User: The target is a DUF559 domain-containing protein from unclassified Ignavibacteriota.

Target sequence: MKFIPYNTELKLRARELRKRLTKAERKIWADFLSSLNIPIKRQKVLDNYIVDFYCSKAKLVIEVDGDSHSTKDGIEYDEHRTAVLESFGLEVIRFTNDEVLFEFNKVQDTIIEKIASKAGIGIEELI

Starting antibody Fv, numbered sequentially along each chain: VH: DVKLVESGGGLVKLGGSLKLSCAASGFTFSSHIMSWVRQTPEKRLELVAVISGREGYTYYPDTVKGRFTISRDNAQNTLYLQMSSLKSEDTALYYCARYKSEDDGALDYWGQGTTLTVSS VL: DVVMTQTPLSLPVSLGDQASISCRSSQSLLYGNGVMELHWYLQKPGQSPKLLIYKASNRDSGVPDRFSGSGSGTDFTLKISRVEAEDLGVYFCSQDRDYRPTFGGGTKLEIK

A model of the two together, with the target as the first chain:
Amino acid sequence: MKFIPYNTELKLRARELRKRLTKAERKIWADFLSSLNIPIKRQKVLDNYIVDFYCSKAKLVIEVDGDSHSTKDGIEYDEHRTAVLESFGLEVIRFTNDEVLFEFNKVQDTIIEKIASKAGIGIEELI
Amino acid sequence: DVKLVESGGGLVKLGGSLKLSCAASGFTFSSHIMSWVRQTPEKRLELVAVISGREGYTYYPDTVKGRFTISRDNAQNTLYLQMSSLKSEDTALYYCARYKSEDDGALDYWGQGTTLTVSS
Amino acid sequence: DVVMTQTPLSLPVSLGDQASISCRSSQSLLYGNGVMELHWYLQKPGQSPKLLIYKASNRDSGVPDRFSGSGSGTDFTLKISRVEAEDLGVYFCSQDRDYRPTFGGGTKLEIK
């Protein structure tokens, strides 16, 4: 994207968010995503949105959502956001904080399978 | 004021069972991850079990997995620990403890504890 | 499992002294953004543990400013600038990356 309509504000907010990751975001990055053998970006600006994690080779957005995304307003926002991101050819997968913190192996397995499939590479190449 | 009050401790024979309770007040109980932490006679602190606030996910260390069950009743603001197949190593002071927040693993409130003694 | 090692096991002091307690983890507690889930608790005689310092350096509400925490990675320190009688007891450090805390063995702060 050459010019993003909200570049300055979104870039400042993205920089701020990278400094204040949630506990679940810190865990999934430190214990898993940062060690994958494929580039993963944190707090990436895509169009008018900041996404938690992004893998360009797999066209995959990975979101770790708190309780606020279970409200009616949060659900409507997430549905619109997903539709916009999907219009760019991206897939969005979401996990709750509790899934990351309590069901981490399942979260890892889901992400590995998704990246391998979408990027057309073997699972052994990722780890 | 946040308050956690444990009860149900006592003397139990090897292989026995006991259920502990923790009455919580002064905060939105369902919003907090809760734990049981025990203090051994040697004064070591050990995690016993953790339960998430709303979805009821649990974690147990291997030392108690399969023998202990943490549960909560969010309508009654009560945390439970069901213990079975008790061993001498389970003798301890059992604390109910609250996690500070979803983003912080500090235990910011502890009850006064209830004692379990496992006799041979 | 992350093993937490505290030194010293016992720390005799005079009132008004500075005290320093060390805690070391078997694995780095440093996340990529500098946040460290290292916490300090004080257990006064006959009482339950109380949170003192969270995330390495943040004082919990009501904790006097004579308490300070520092450190990074695997090595952490709790300092008390001027020990008072109400500071006596056993200090525990703890790590918690995933709601699965482990605790140090404790350091007893006591009067000479």

Reply: Every structure and outcome here is a computed view of the interface rather than a laboratory measurement.

User: Does changing VH tyrosine 57 to leucine and VL aspartate 98 to serine leave binding unchanged?

Reply: No, predicted binding goes down. In the starting design, our baseline, VH Tyr57 rests against target Asp98, Phe102 and Glu103, while VL Asp98 forms a salt bridge with target Lys27. Serine cannot supply that charge, but the variant has no reliable pose, so the cause is uncertain.

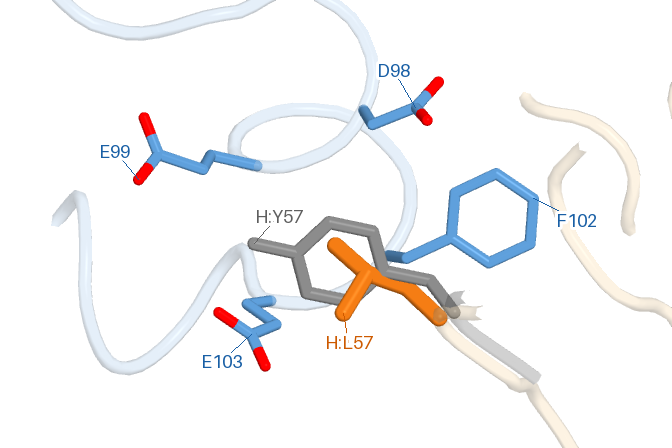
VH tyrosine 57 to leucine near target Asp98, Glu99, Phe102 and Glu103, with the old side chain gray, the new one orange and the target's residues blue. Dashes in these pictures mark polar contacts in a single prediction; the text goes by what most predictions agree on, which may be fewer bonds.

User: Following VL tyrosine 99 to isoleucine, how does binding compare with the baseline?

Reply: It is predicted to be better, making this the new baseline. Both side chains touch target Lys23, Leu101 and Phe102, but compact isoleucine may fit this largely hydrophobic spot more comfortably. VH Ser52 gains contact with target Asp98, and VH Glu55 with target Thr96, although VL Asp98 now sits near the like-charged target Asp31.

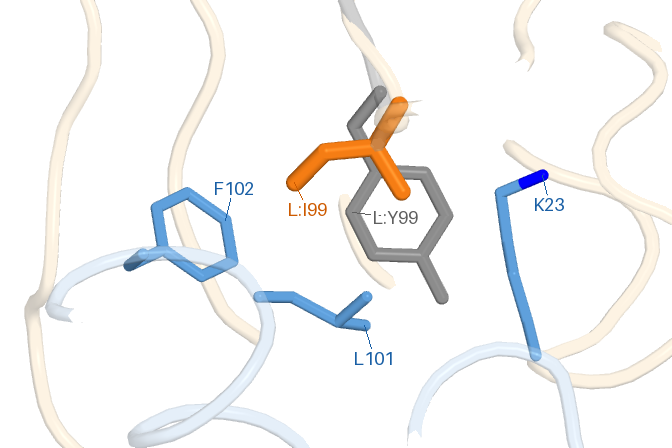
VL tyrosine 99 to isoleucine beside target Lys23, Leu101 and Phe102.

User: Does a variant with VH glutamate 55 to alanine and VL tyrosine 31 to lysine gain or lose affinity?

Reply: It loses a great deal of predicted affinity. Alanine cannot make VH Glu55's hydrogen bond to target Thr96, and lysine puts a positive charge where VL Tyr31 lies against target Arg26. Either could hurt, and the modelled pose is too uncertain to say which.

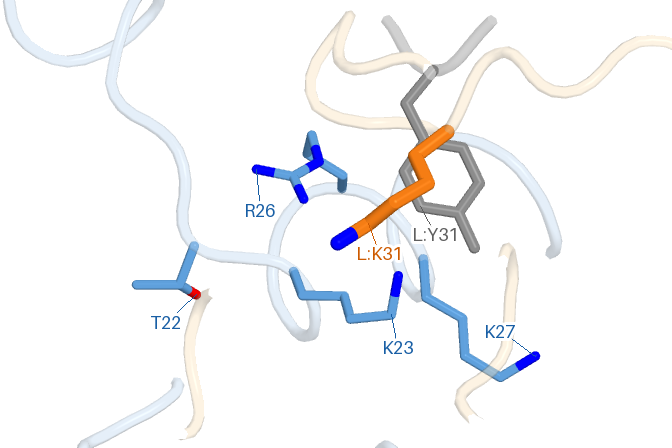
VL tyrosine 31 to lysine, overlaid on the earlier design's pose, with target Thr22, Lys23, Arg26 and Lys27.

User: In which direction do VH tyrosine 57 to threonine and VL aspartate 98 to asparagine push binding?

Reply: Sharply downward in the prediction, with no dependable pose. Threonine is probably too short to cover target Asp98, Glu99, Phe102 and Glu103 as VH Tyr57 does, and neutral asparagine gives up the salt bridge to target Lys27.

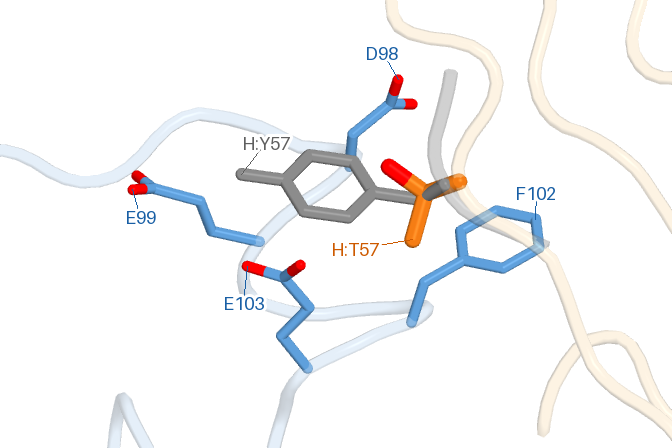
VH tyrosine 57 to threonine near target Asp98, Glu99, Phe102 and Glu103.

User: Do VH glutamate 55 to glutamine and VH tyrosine 59 to leucine leave binding as it is?

Reply: Yes, predicted binding is about the same, so the baseline stays. VH Gln55 keeps the hydrogen bond to target Thr96 while shedding a negative charge near target Asp98. VH Leu59 meets target Phe102, which the tyrosine only grazes. These look helpful, yet bring no net benefit.

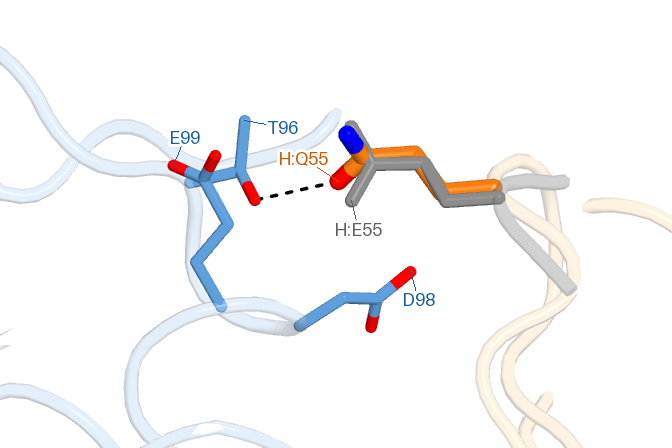
VH glutamate 55 to glutamine beside target Thr96, Asp98 and Glu99.

User: After VH isoleucine 33 to glutamate and VH arginine 54 to histidine, how does the binder compare?

Reply: It is predicted to bind far worse, and its placement is unclear. Glutamate brings a charge where VH Ile33 meets the hydrophobic ring of target Phe102. Histidine, shorter and mostly neutral, is unlikely to preserve VH Arg54's salt bridge with target Asp67.

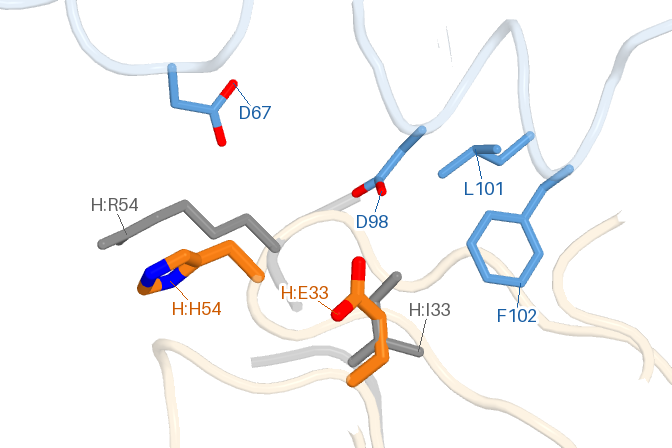
VH isoleucine 33 to glutamate and VH arginine 54 to histidine, with target Asp67, Asp98, Leu101 and Phe102.

User: Is affinity gained or lost with VH glutamate 55 to proline and VL arginine 100 to proline?

Reply: Predicted affinity falls steeply, and no trustworthy pose emerges. VH Glu55's hydrogen bond to target Thr96 cannot survive, while VL Arg100 only brushes target Leu101 and Phe102 to begin with. Proline restricts the backbone, so either binding loop may also be distorted.

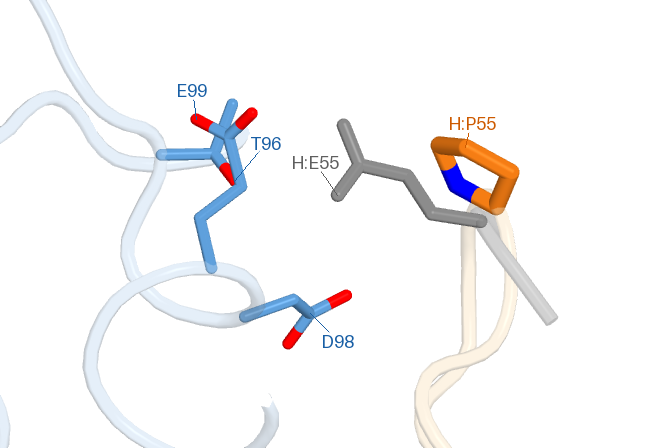
VH glutamate 55 to proline, overlaid on the earlier design's pose, with target Thr96, Asp98 and Glu99.

User: Which way do VL tyrosine 31 to leucine and VL asparagine 33 to phenylalanine move binding?

Reply: Upward in the prediction, and both join the baseline. Both old residues lie against target Arg26, with the asparagine also hydrogen-bonding to the target Lys19 backbone. Now VL Leu31 nestles among target Lys23, Arg26 and Lys27, and VL Phe33 reaches target Leu21, Arg26, Trp29 and Arg42. Lysine and arginine have long hydrocarbon stems, which plausibly welcome these nonpolar partners.

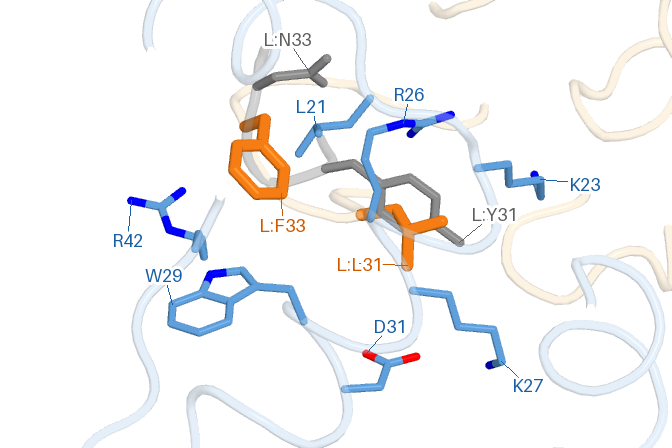
VL asparagine 33 to phenylalanine and VL tyrosine 31 to leucine, with target Leu21, Lys23, Arg26, Lys27, Trp29, Asp31 and Arg42.

User: Is binding unchanged by VH isoleucine 51 to threonine and VL aspartate 96 to tyrosine?

Reply: No, predicted binding drops a long way. VH position 51 hardly reaches target Phe102 in either form. VL Tyr96 keeps the backbone hydrogen bond to target Lys23 but replaces the aspartate's salt bridge with simple contact, and VL Ile99 loses touch with that lysine. Disturbing Lys23's surroundings seems the likelier cause.

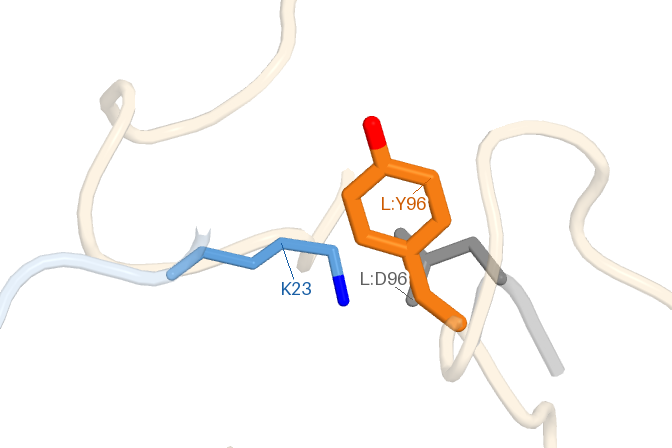
VL aspartate 96 to tyrosine beside target Lys23.

User: Following VH serine 52 to threonine and VH tyrosine 57 to glycine, how does binding compare?

Reply: It is expected to be much worse. Both new residues hydrogen-bond to target Asp98, but glycine abandons the tyrosine's broad coverage of target Asp98, Glu99, Phe102 and Glu103. VH Ile33 and VH Val50 also leave Phe102. Although VH Tyr59 moves against that ring, the new contacts apparently cannot replace the old.

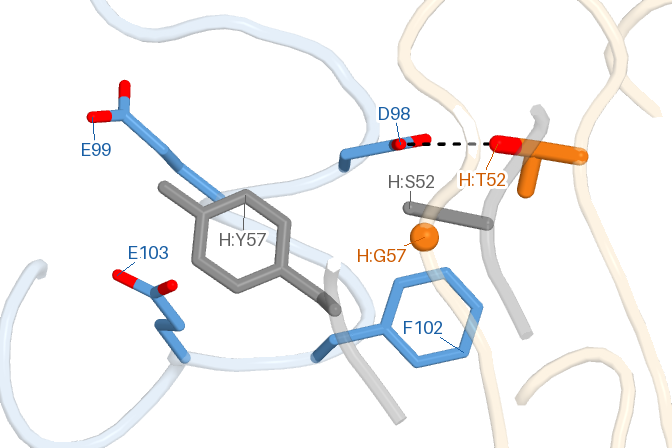
VH tyrosine 57 to glycine and VH serine 52 to threonine, with target Asp98, Glu99, Phe102 and Glu103.

User: Do VH arginine 54 to serine and VH tyrosine 57 to valine gain or lose affinity?

Reply: They lose predicted affinity. VH Ser54 gives up the salt bridge to target Asp67 and just skims target Asp98. VH Val57 keeps target Phe102 and Glu103 but no longer reaches Asp98 or Glu99. Both side chains may simply be too short.

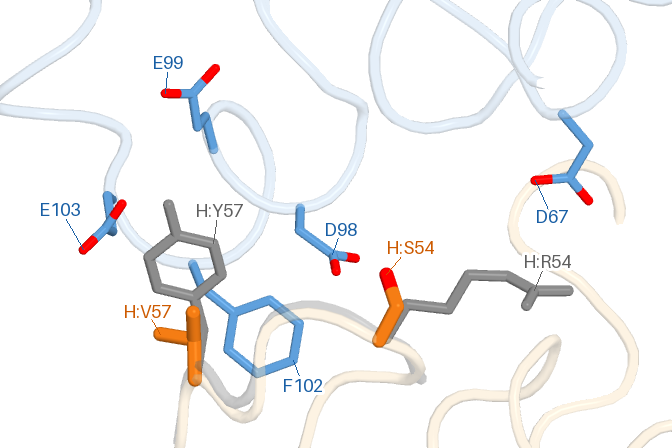
VH tyrosine 57 to valine and VH arginine 54 to serine, with target Asp67, Asp98, Glu99, Phe102 and Glu103.

User: Where do VH tyrosine 57 to lysine and VL aspartate 60 to tyrosine push binding?

Reply: Upward, by prediction, so both enter the baseline. VH Lys57 preserves the tyrosine's contacts with target Asp98, Glu99, Phe102 and Glu103 and adds a salt bridge to Glu103, while VH Ser52 gains a hydrogen bond to target Asp98. A long, positive side chain suits this acidic patch. VL position 60 has no consistent target contact either way, so lysine is the likelier contributor, though it is not tested alone.

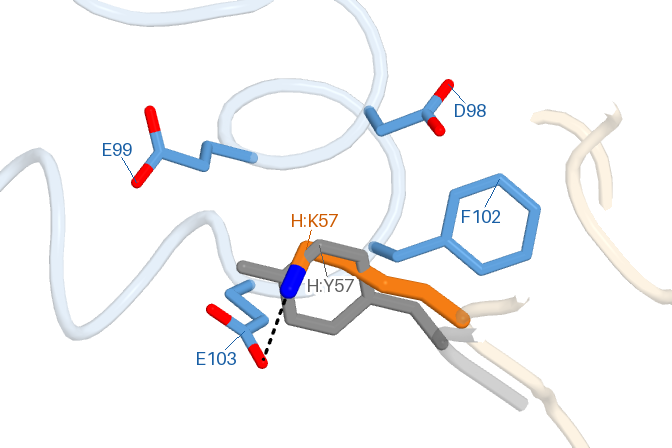
VH tyrosine 57 to lysine among target Asp98, Glu99, Phe102 and Glu103.

User: Do VH valine 50 to asparagine and VL glycine 32 to asparagine leave binding unchanged?

Reply: No, modelled binding falls greatly. VH Asn50 still meets target Phe102, but offers a polar group in place of a hydrophobic one. VL Asn32 touches target Trp29, whereas glycine only skirts target Arg26 and Ala30. Meanwhile VL Leu31 loses contact with target Lys23 and Lys27 and its backbone hydrogen bond to Arg26, suggesting the loop shifts.

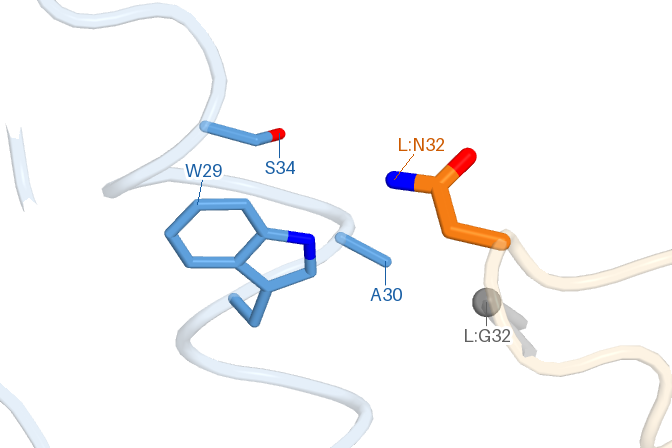
VL glycine 32 to asparagine near target Trp29, Ala30 and Ser34.

User: With VL lysine 55 to serine, how does the binder compare with the baseline?

Reply: It is predicted to bind far worse. VL Lys55 sits near the like-charged target Arg26, and serine makes no lasting target contact, so one might expect relief. Instead, VH Asp103 loses target Thr22, and VL Leu31 loses target Lys23 and its backbone hydrogen bond to Arg26. The lysine may support neighboring loops, but its own contacts do not explain the result.

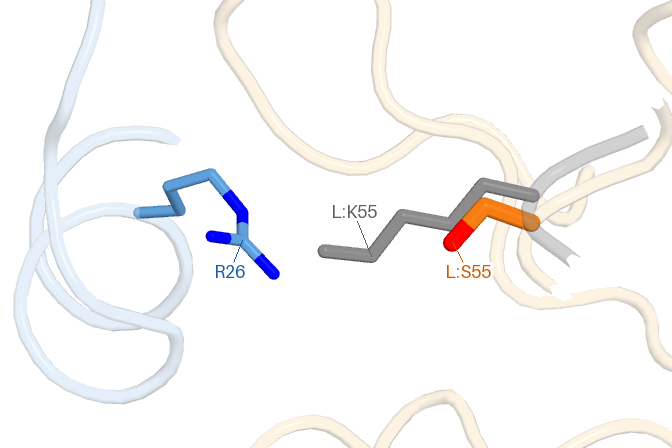
VL lysine 55 to serine near target Arg26.

User: Does affinity rise or fall with VH aspartate 103 to glutamate and VL methionine 36 to glutamine?

Reply: Predicted affinity falls. VH Asp103 fits against target Thr22 and Lys23 and hydrogen-bonds to the Lys23 backbone. The longer glutamate has only a backbone hydrogen bond to target Arg26, so length may matter here. VL position 36 stays clear of steady target contact, though an indirect effect is possible.

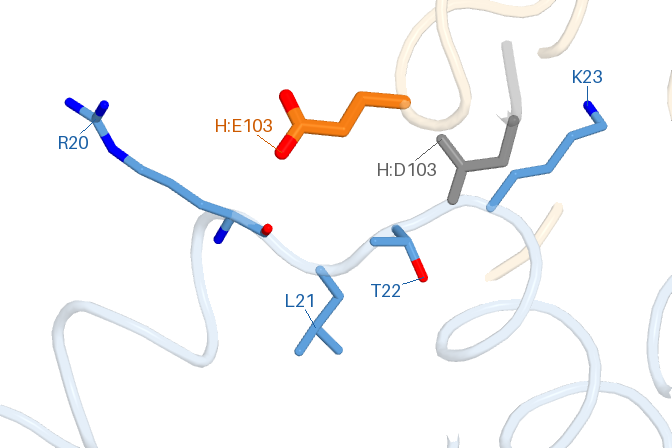
VH aspartate 103 to glutamate, with the old binder overlaid on the new pose, near target Arg20, Leu21, Thr22 and Lys23.

User: In which direction does VL leucine 31 to tyrosine push binding?

Reply: Strongly downward in the prediction. Restored tyrosine touches target Arg26, Lys27 and Ala30, but lacks leucine's contact with Lys23 and its backbone hydrogen bond to Arg26. This lone change shows leucine matters in the current design, probably because it fits where the larger ring cannot.

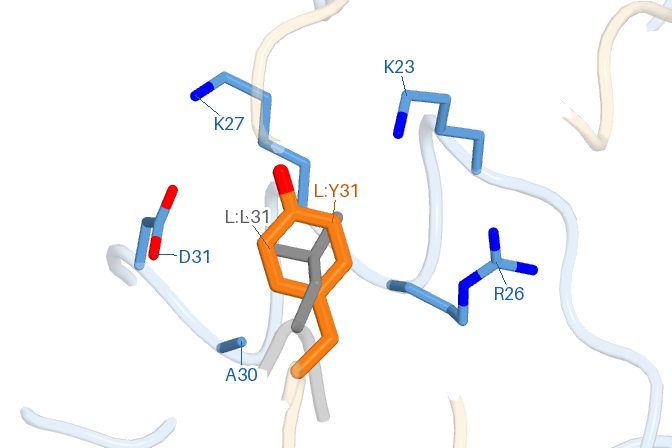
VL leucine 31 to tyrosine with target Lys23, Arg26, Lys27, Ala30 and Asp31.

User: Does binding hold steady with VH lysine 57 to arginine and VL isoleucine 99 to lysine?

Reply: No, predicted binding is far lower. VH Arg57 keeps the salt bridge to target Glu103 and adds one to Glu99. VL Lys99 still touches target Leu101 and Phe102, but trades isoleucine's snug contact with target Lys23 for a like-charge encounter. That repulsion is the likelier problem, though arginine's own effect is unknown.

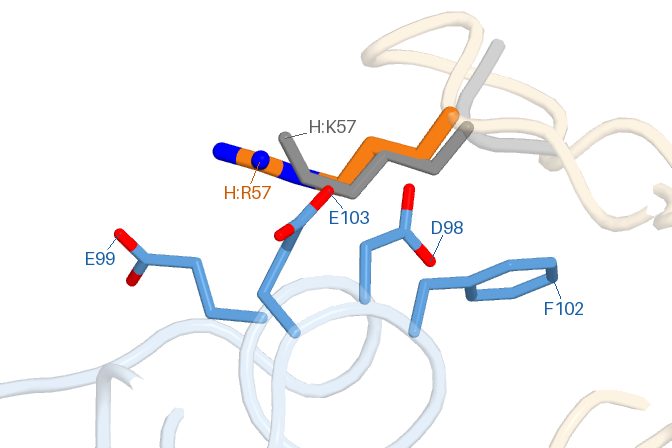
VH lysine 57 to arginine among target Asp98, Glu99, Phe102 and Glu103.

User: Which design is best overall, and what does this target want?

Reply: The best carries VH Lys57 with VL Leu31, Phe33, Tyr60 and Ile99. It is predicted to bind far better than the start, with a confidently modelled interface.

Its sequence: VH: DVKLVESGGGLVKLGGSLKLSCAASGFTFSSHIMSWVRQTPEKRLELVAVISGREGKTYYPDTVKGRFTISRDNAQNTLYLQMSSLKSEDTALYYCARYKSEDDGALDYWGQGTTLTVSS VL: DVVMTQTPLSLPVSLGDQASISCRSSQSLLLGFGVMELHWYLQKPGQSPKLLIYKASNRYSGVPDRFSGSGSGTDFTLKISRVEAEDLGVYFCSQDRDIRPTFGGGTKLEIK

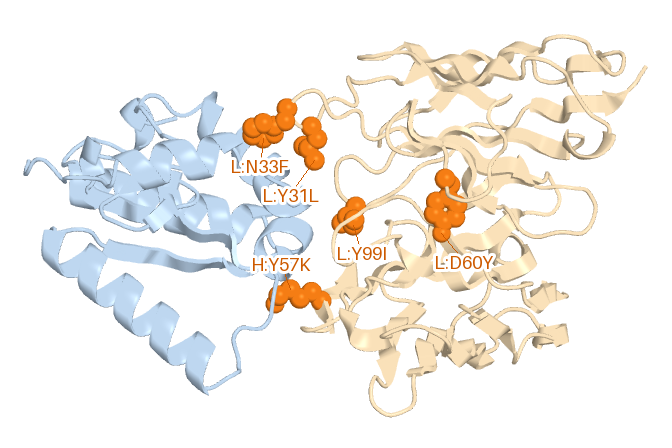
The whole final complex, with the target pale blue, the binder pale orange and side chains that differ from the start as orange spheres.

Around target Phe102, the predictions favor hydrophobic side chains: VH Ile33, VH Val50 and VL Ile99. The neighboring acidic patch appears to suit a long, positive VH Lys57, with VH Ser52 hydrogen-bonding to target Asp98 and glutamate or glutamine at VH 55 to target Thr96.

Along the target's basic helix, they favor nonpolar VL Leu31 and Phe33 against the lysine and arginine stems, with acids for the charged tips: VL Glu37 for target Lys23 and Arg26, VL Asp96 for Lys23, and VL Asp98 for Lys27. VH Asp103 fits against target Thr22 and Lys23, and VL Arg97 pairs with target Asp31.

They disfavor tyrosine at VL 31 and serine at VL 55. Less certainly, since these changes come in pairs, avoid short side chains at VH 57, polar replacements at VH 33 or 50, lysine at VL 31 or 99, a side chain at VL 32, proline at VH 55 or VL 100, and losing the acids at VL 96 or 98.